Reading a Minibinder Interface on a DnaJ Domain-Containing Protein

The target is a DnaJ domain-containing protein from Futiania mangrovii, and the binder is a minibinder of 93 residues.

Target sequence: MFEQNRMKRYKQRLRVSVERGAKGTLEAYLFLGQNERLIELMNDYREFLPFETLLGKFLLIPKREITEITPVDSTGAPVGLKTNPYKVLNVTRNASPEEVHDAYRTLMKALHPDRVRAAGLGDELIQYATERTQIVAAAYQEIVEQRERLNRIDVPAA

Starting binder sequence: SRAADRAQRAVVRAHRRFRRRPSLRNARRLQRAFERFARVVEQLFAEGRSEEAKDQLEEAAERMGGDGTIIVDPDHRVSFENDEMDEIIRRAQ

Predicted structure:
């Protein structure tokens, strides 16, 4: 539910490329609440997402119109989606599940926007940290899913 | 704003009727209700009440179940797109 002032609730923004099927692709800032991740925001109670285009147009777009959302850098290039997830977490392919999990936790803690803001760093670095946390979370999930898939390939049907 | 609240309620009511019966009449009623709401919200923007204006738009989007896209141009013109509503009106032309 929306509380008091929605602008105060949006503590961060994430630059994204939004695919809307036949309506094409839109580059915009997606507004996030404190400690919200893209996946959590896509799965929350709301049926829409708030965006602001680079030229200042504010949009409330239905989630059902969105086929894909991709974090992008300042040049509009995708970040994290085509990067080796082990490299993102700074671990080797041979890393144990515990090492992968620990690397993930360490990076997420260090990059949390509140910690970056508390350190007195500028808004540009806060935005970078926000983008980085989304990439790190996606990399961790990809490793976990990939390893779970490999562990299941020989499971008997009967 | 009392005027924005009344206009928002009219949009939600028109949208409910449209969802129940997506007729040309109800599509046009939804379109007109949103146009009236948009003018009131635009006045809030003109008065420097941007946060209240955005709150009104987000509440409307919530109460319509995200059934359409709300657009605010940089000059604060407000519009609404709904594929089904727009198609029904377009086919009648």
């Amino acid at each position: 539910m929306f509380e008091q002032n929605r602008m105060k609730r949006y503590k961060q923004r994430l630059r994204v490329s939004v695919e809307r099927g036949a309506k094409g692709t839109l580059e915009a800032y997606l507004f996030l609440g404190q400690n919200e991740r893209l996946i959590e925001l896509m799965n929350d109670y709301r049926e829409f997402l708030p965006f602001e285009t680079l030229l200042g147009k504010f949009l409330l777009i239905p989630k059902r119109e969105i086929t894909e959302i991709t974090p992008v850098d300042s040049t509009g290039a995708p970040v994290g989606l085509k990067t080796n997830p082990y490299k993102v977490l700074n671990v080797t392919r041979n890393a144990s599940p515990e090492e992968v999990h620990d690397a993930y936790r360490t990076l997420m803690k260090a990059l949390h926007p509140d910690r970056v803001r508390a350190a007195g760093l500028g808004d540009e670095l806060i935005q970078y940290a926000t983008e980085r946390t989304q990439i790190v979370a996606a990399a961790y999930q990809e490793i976990v899913e990939q390893r779970e898939r490999l562990n299941r390939i020989d499971v008997p049907a009967a | 704003s009392r005027a924005a609240d009344r206009a928002q309620r009219a949009v939600v009511r028109a949208h409910r009727r449209f969802r129940r019966r997506p007729s040309l009449r109800n599509a046009r009623r939804l379109q007109r209700a949103f146009e009236r709401f948009a003018r009131v919200v635009e006045q809030l923007f003109a008065e420097g009440r941007s946060e209240e204006a955005k709150d009104q738009l987000e509440e409307a989007a919530e109460r319509m179940g995200g059934d359409g896209t709300i657009i605010v141009d940089p000059d604060h013109r407000v519009s609404f797109e709904n594929d089904e509503m727009d198609e029904i009106i377009r086919r009648a032309q």

The structures here are computed models, and every effect on binding is a prediction drawn from them, not a measurement.

If Glu81Ala, on the binder's second strand, were adopted in the starting design, would it be worth keeping for binding purposes? No, predicted binding declines with it. Glu81 sits at the rim of the interface, where it makes only slight contact with the target's Lys23. Ala81 has no steady contact with the target at all. A likely reason is charge: glutamate is negative and lysine positive, so even a loose attraction may help, and alanine cannot supply it. The starting design remains the best design so far.

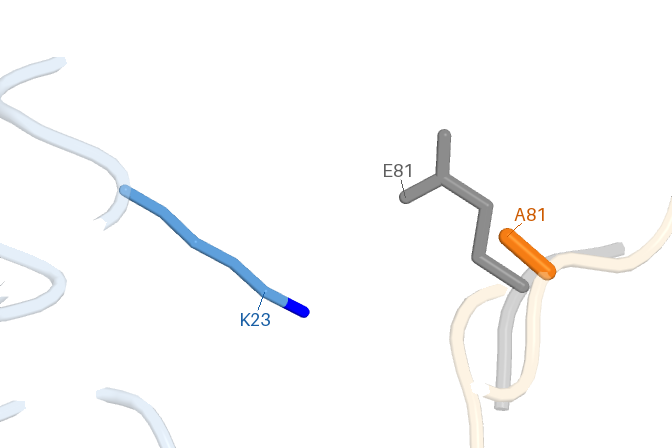
Close-up of Glu81Ala near the target's Lys23, with the old side chain in gray, the new one in orange and the target's residue in blue. Each close-up shows one of several predicted models, with close polar atoms joined by dashes; the text counts only contacts that most of the models share.

Does the Gln31Ala variant, changed on the binder's second helix, outperform the running best at binding? Yes, it is predicted to outperform it. The contacts at the site itself do not say why, because neither Gln31 nor Ala31 steadily touches the target. Differences appear elsewhere in the model: the binder's Glu51 now forms a salt bridge with the target's Arg9, and the binder's Glu62 hydrogen-bonds to the backbone of the target's Glu47. Whether the mutation causes these gains is unclear. Ala31 is carried forward, and this candidate becomes the best design so far.

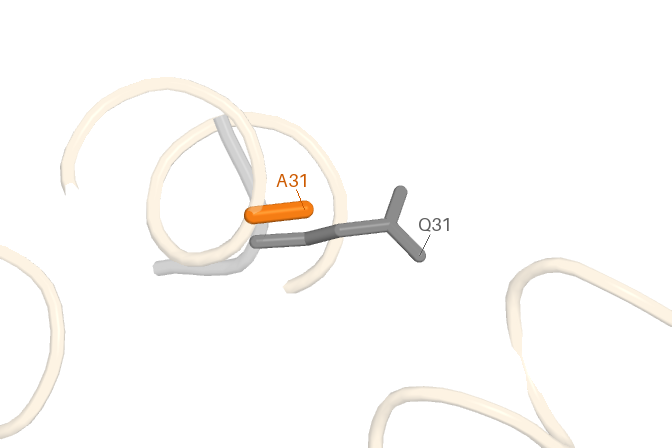
Close-up of Gln31Ala, where no target residue is close enough to be drawn.

Statement: Ile71Val, on the binder's first strand, would impair recognition of the target. True? Not true; recognition is predicted to stay about steady. Ile71 rests against the target's Leu59, and Val71 does the same. Both side chains are greasy and branched, and valine is only slightly smaller, which probably explains why so little changes. The binder's Glu58 also picks up a contact with the target's Tyr10 in this model, without a clear benefit. The mutation is not carried forward.

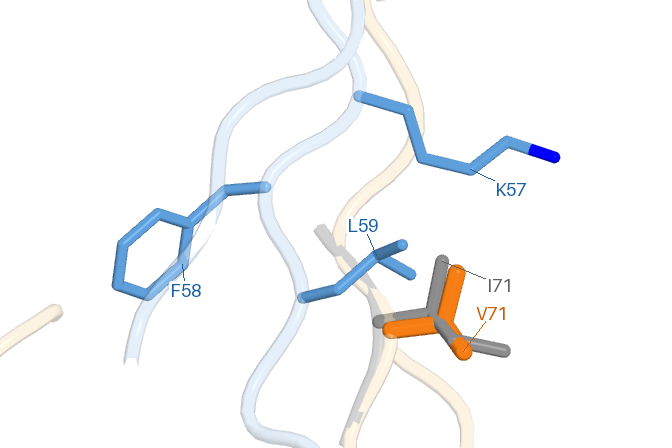
Close-up of Ile71Val beside the target's Lys57, Phe58 and Leu59.

Determine whether binding rises after Lys54Arg, a mutation on the binder's third helix. No, it is predicted to fall. Lys54 lies against the target's Phe58, and Arg54 keeps that contact, so the loss does not come from the aromatic neighbor. What disappears is nearby: the salt bridge between the binder's Glu51 and the target's Arg9. Losing that pairing of opposite charges may account for the decline, though the model does not prove it. Lys54 stays in the best design so far.

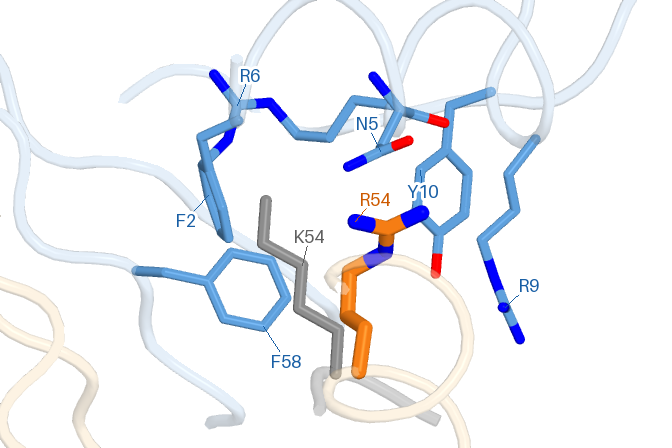
Close-up of Lys54Arg near the target's Phe2, Asn5, Arg6, Arg9, Tyr10 and Phe58.

Would it be possible for you to tell me how binding shifts, if at all, with the Val72Ile variant of this binder, changed on the first strand? It shifts downward, and by a large predicted margin. Val72 pairs backbone to backbone with the target's Phe58 and also touches it with its side chain. Ile72 keeps both contacts, so the site alone gives little warning. The binder's Lys54, however, no longer rests on Phe58. Isoleucine is slightly larger than valine, and the space here may be too tight for it. Val72 is retained.

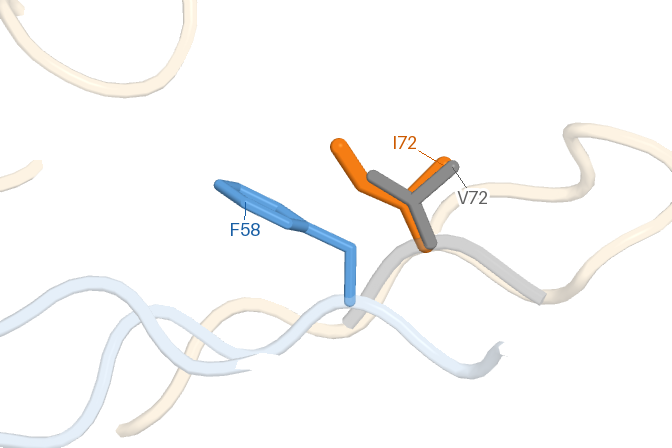
Close-up of Val72Ile against the target's Phe58.

Is Val72Trp + Pro74Thr, a pair on the first strand and the loop just after it, harmful or helpful to the complex with the target? Harmful, with a large predicted loss. Trp72 still pairs with the backbone of the target's Phe58, and its side chain now reaches Leu60 as well as Phe58. Thr74 touches Gly56 but gives up the contact that Pro74 makes with Lys57. Elsewhere, the binder's Thr69 gains a contact with the target's Leu59, while Lys54 again loses Phe58. More contact at position 72 does not mean better binding here; tryptophan's bulk may strain the fit. Because the two mutations arrive together, their shares cannot be separated, and neither is kept.

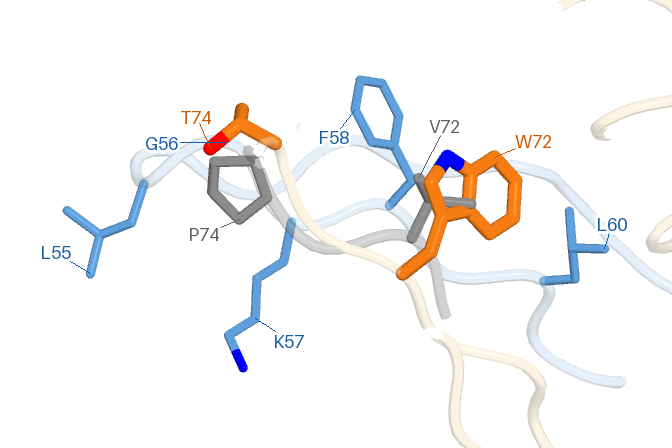
Close-up of Val72Trp + Pro74Thr near the target's Leu55, Gly56, Lys57, Phe58 and Leu60.

If Ala10Glu, on the binder's first helix, were adopted, would it be worth keeping for binding purposes? Not especially; predicted binding hardly changes. Ala10 has no steady contact with the target, and neither does Glu10. The new side chain is larger and negatively charged, but it appears to lie too far from the target for either property to matter much. The best design so far keeps Ala10.

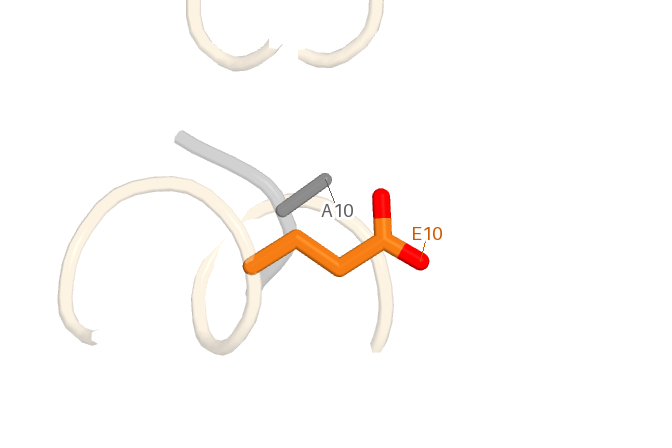
Close-up of Ala10Glu, where no target residue is close enough to be drawn.

Does the Glu59Asp + Glu62Gln variant, with both changes on the third helix, outperform the running best at binding? Yes, it is predicted to outperform it. Position 59 has no steady target contact before or after. Position 62 changes more: Glu62 hydrogen-bonds to the backbone of the target's Glu47, but its negative charge also lies close to that residue's own. Gln62 hydrogen-bonds to the backbone of both Tyr45 and Glu47 and rests against Tyr45, Arg46 and Glu47. Removing a clash of like charges is a plausible reason for the gain, although this candidate alone cannot divide the credit. Both mutations are carried forward in the new best design so far.

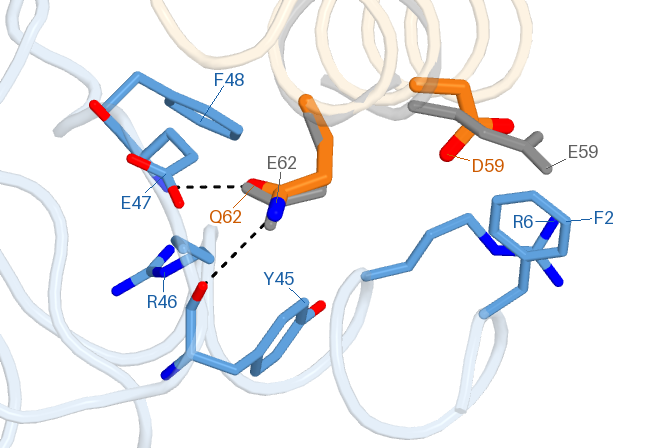
Close-up of Glu59Asp + Glu62Gln near the target's Phe2, Arg6, Tyr45, Arg46, Glu47 and Phe48.

Statement: Leu57Trp + Glu58Asp, two neighboring mutations on the third helix, would impair recognition of the target. True? True, recognition is predicted to be impaired, and severely. Before the change, Leu57 only grazes the target's Leu60, while Glu58 forms a salt bridge with Arg9 and lies against Arg9, Phe48 and Leu60. The model cannot place this variant on the target reliably, so its new contacts cannot be read. Aspartate is shorter than glutamate and tryptophan much larger than leucine; either difference could disturb the fit, and the pair does not reveal which one matters. Leu57 and Glu58 both stay.

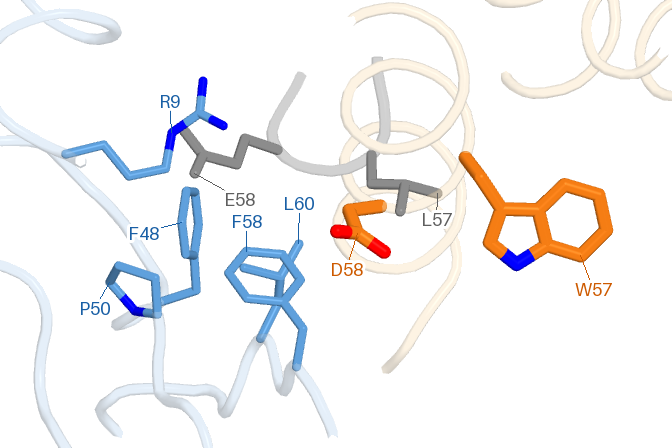
Close-up of Leu57Trp + Glu58Asp, laid onto the earlier design's pose, near the target's Arg9, Phe48, Pro50, Phe58 and Leu60.

Determine whether binding rises after Gln62Glu, which restores the original residue at that position on the third helix while leaving Asp59 in place. No, it is predicted to fall. Gln62 holds the backbone of the target's Tyr45 and Glu47 and rests against Tyr45, Arg46 and Glu47. Glu62 loses those hydrogen bonds and keeps only slight contact with Tyr45 and Phe48. The returning negative charge probably sits poorly near Glu47. Since only one residue changes, this result supports glutamine at position 62 in its own right. Gln62 stays in the best design so far.

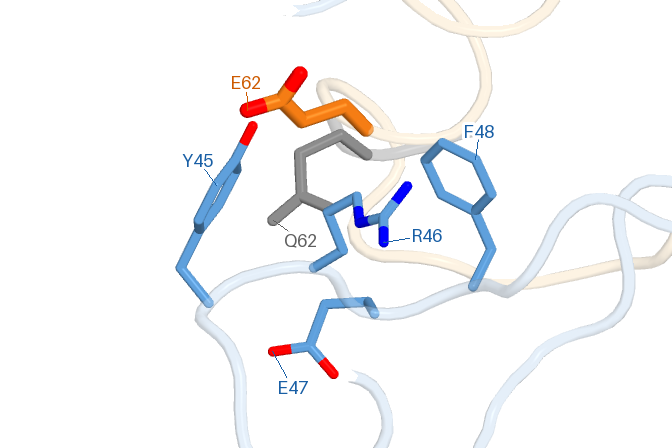
Close-up of Gln62Glu near the target's Tyr45, Arg46, Glu47 and Phe48.

Would it be possible for you to tell me how binding shifts, if at all, with the Glu51Thr + Val72Arg variant of this binder, changed on the third helix and the first strand? It shifts downward, again by a large predicted margin. Glu51 forms a salt bridge with the target's Arg9, and Val72 pairs with the backbone of Phe58 while its side chain touches the same residue. No reliable placement on the target emerges for the variant, so its contacts remain unknown. Threonine cannot replace glutamate's negative charge, and arginine brings a long, charged side chain to a greasy spot. Either could contribute, but the pair does not isolate them. Neither is carried forward.

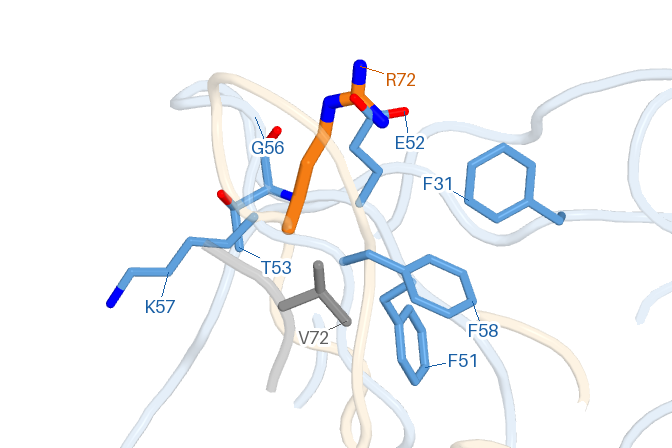
Close-up of Val72Arg from the Glu51Thr + Val72Arg variant, laid onto the earlier design's pose, near the target's Phe31, Phe51, Glu52, Thr53, Gly56, Lys57 and Phe58.

Is Asp59Ile, on the third helix, harmful or helpful to the complex with the target? Neither; it is predicted to be roughly neutral. Asp59 has no steady contact with the target, and Ile59 finds none. Exchanging a charged side chain for a greasy one is a substantial chemical change, so the flat result suggests that this position has little direct say in binding. Asp59 remains.

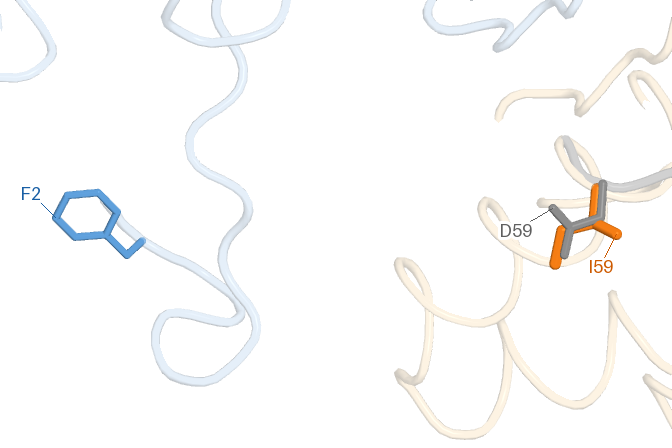
Close-up of Asp59Ile, with the target's Phe2 nearby.

If Asp55Val, also on the third helix, were adopted, would it be worth keeping for binding purposes? Not especially; predicted binding barely changes. Asp55 forms a salt bridge with the target's Arg9 and lies against Arg6. Val55 has no charge to offer and only grazes Arg9. That looks like a real loss, yet the prediction stays level, perhaps because the binder's Glu51 and Glu58 also offer negative charge to Arg9. The best design so far keeps Asp55.

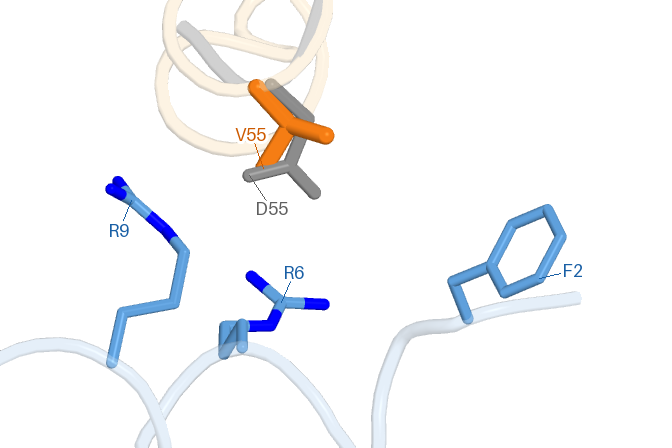
Close-up of Asp55Val near the target's Phe2, Arg6 and Arg9.

Does the Asp73Val variant, changed near the end of the first strand, outperform the running best at binding? No, it is predicted to underperform by a large margin. Asp73 forms a salt bridge with the target's Lys57. The model finds no dependable way to seat the variant, so there are no new contacts to compare. Valine carries no charge and cannot make that pairing with lysine, which is a likely part of the problem. Asp73 is retained.

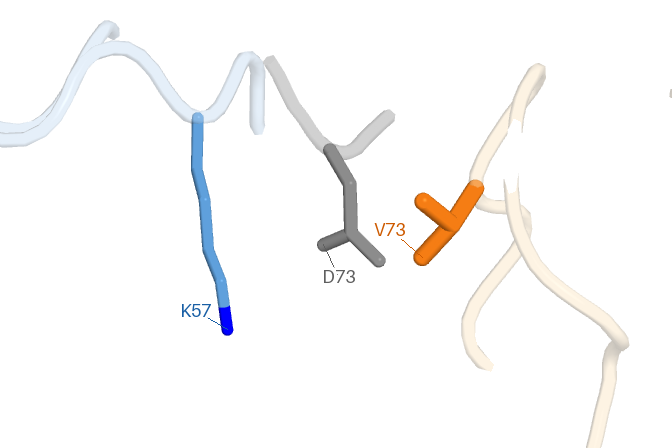
Close-up of Asp73Val, laid onto the earlier design's pose, near the target's Lys57.

Statement: Lys54Glu + Ala61Gly, both on the third helix, would impair recognition of the target. True? True, recognition is predicted to be impaired. Lys54 rests against the target's Phe58, whereas Glu54 has no steady contact. Ala61 lies against Phe48, and Gly61, with no side chain beyond a hydrogen, scarcely meets it. Farther along, the backbone hydrogen bond from the binder's Gly66 to Arg64 disappears, as does the one between Thr69 and Glu65. The lost contact area is a reasonable explanation, but the two mutations cannot be judged separately. Lys54 and Ala61 stay.

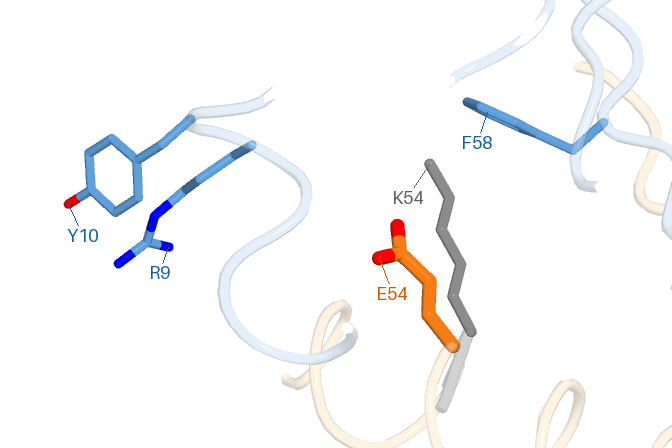
Close-up of Lys54Glu from the Lys54Glu + Ala61Gly variant, near the target's Arg9, Tyr10 and Phe58.

Determine whether binding rises after Asp55Asn, on the third helix. No, it is predicted to stay about flat. Asp55 forms a salt bridge with the target's Arg9 and touches Arg6. Asn55, similar in size but uncharged, keeps a hydrogen bond to Arg9. As with valine here, losing the charge costs little in the prediction, which fits the idea that neighboring acids share the work. In this model the binder's Asp83 also comes close to the target's Glu65, a pairing of like charges. Asp55 remains in the best design so far.

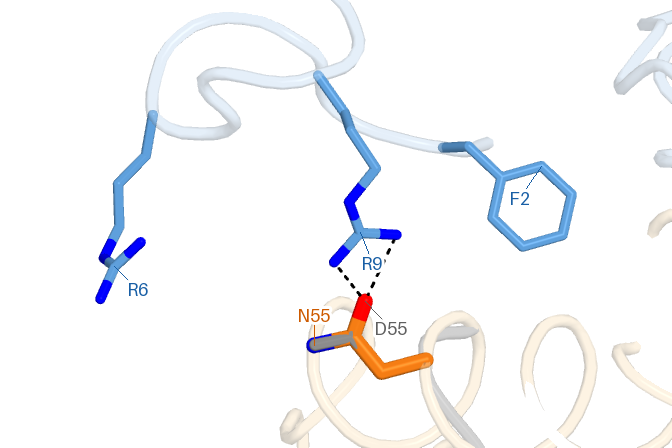
Close-up of Asp55Asn near the target's Phe2, Arg6 and Arg9.

Would it be possible for you to tell me how binding shifts, if at all, with the Lys54Tyr variant of this binder, changed on the third helix? It shifts upward, according to the prediction. Lys54 touches only the target's Phe58. Tyr54 keeps that contact, adds contacts with Arg6 and Arg9, and hydrogen-bonds to Arg6. Nearby, the binder's Ser50 gains a hydrogen bond and contact with Asn5, and the backbone of Glu51 hydrogen-bonds to Arg9. There are costs too: Thr69 loses its hydrogen bonds to Arg20 and Glu65, and Asp73 loses its salt bridge with Lys57. An aromatic side chain that also carries a polar group probably suits this mix of phenylalanine and arginines. Tyr54 is carried forward, and this candidate becomes the best design so far.

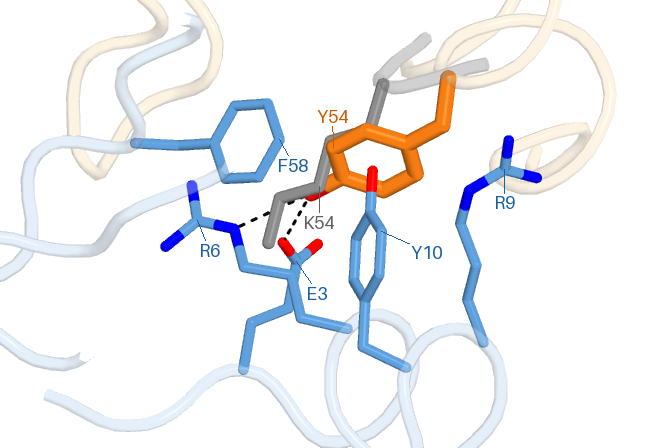
Close-up of Lys54Tyr near the target's Glu3, Arg6, Arg9, Tyr10 and Phe58.

The overall best is this last candidate, which combines Gln31Ala, Glu59Asp, Glu62Gln and Lys54Tyr and is predicted to bind far better than the starting design.

Final binder sequence: SRAADRAQRAVVRAHRRFRRRPSLRNARRLARAFERFARVVEQLFAEGRSEEAYDQLEDAAQRMGGDGTIIVDPDHRVSFENDEMDEIIRRAQ

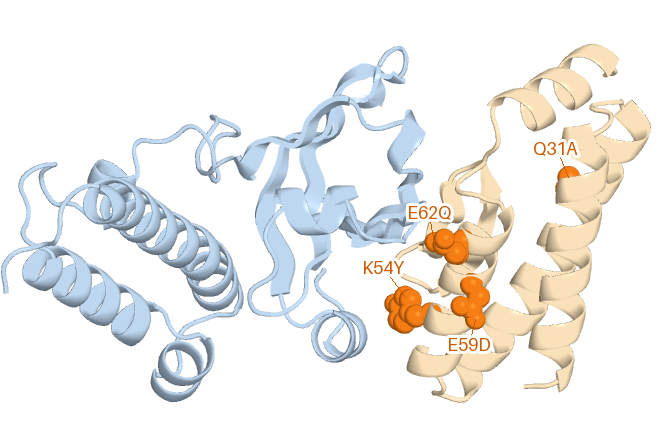
The whole final complex, with the target in pale blue, the binder in pale orange and the side chains that differ from the start shown as orange spheres.

What does this target want from a binder? The predictions favor a third helix that meets two kinds of surface. Toward the target's Arg6 and Arg9, position 54 does best with tyrosine; arginine lowers predicted binding, and so does glutamate, though the latter is tested only alongside Ala61Gly. Glu51 and Glu58 offer negative charge to Arg9 and seem worth keeping, but each is changed only together with another residue, so their separate value is unproven. Position 55 is more forgiving, since valine and asparagine both leave the prediction about level. Near the target's Glu47, position 62 favors glutamine, which is neutral and can hydrogen-bond, over negatively charged glutamate. A small alanine at position 61 fits against Phe48, though its own contribution is not isolated.

On the first strand, the predictions favor a compact, greasy residue at position 71, where isoleucine and valine serve about equally well, and valine at position 72. Even isoleucine at 72 is strongly disfavored, and the variants carrying tryptophan or arginine there also fare far worse, each with a second mutation present. Asp73 is best left alone: valine is predicted to be very costly there, even though the final model no longer shows the salt bridge with Lys57. Glu81, near Lys23, also appears worth keeping.

Positions 10 and 59 tolerate change without much predicted effect, while Gln31Ala helps for reasons the contacts do not settle. The things to avoid are extra bulk at position 72, negative charge beside Glu47, and the loss of acids that face the target's lysines, at positions 73 and 81. A new contact is not enough by itself; the predictions favor side chains that suit their neighbors in size and charge.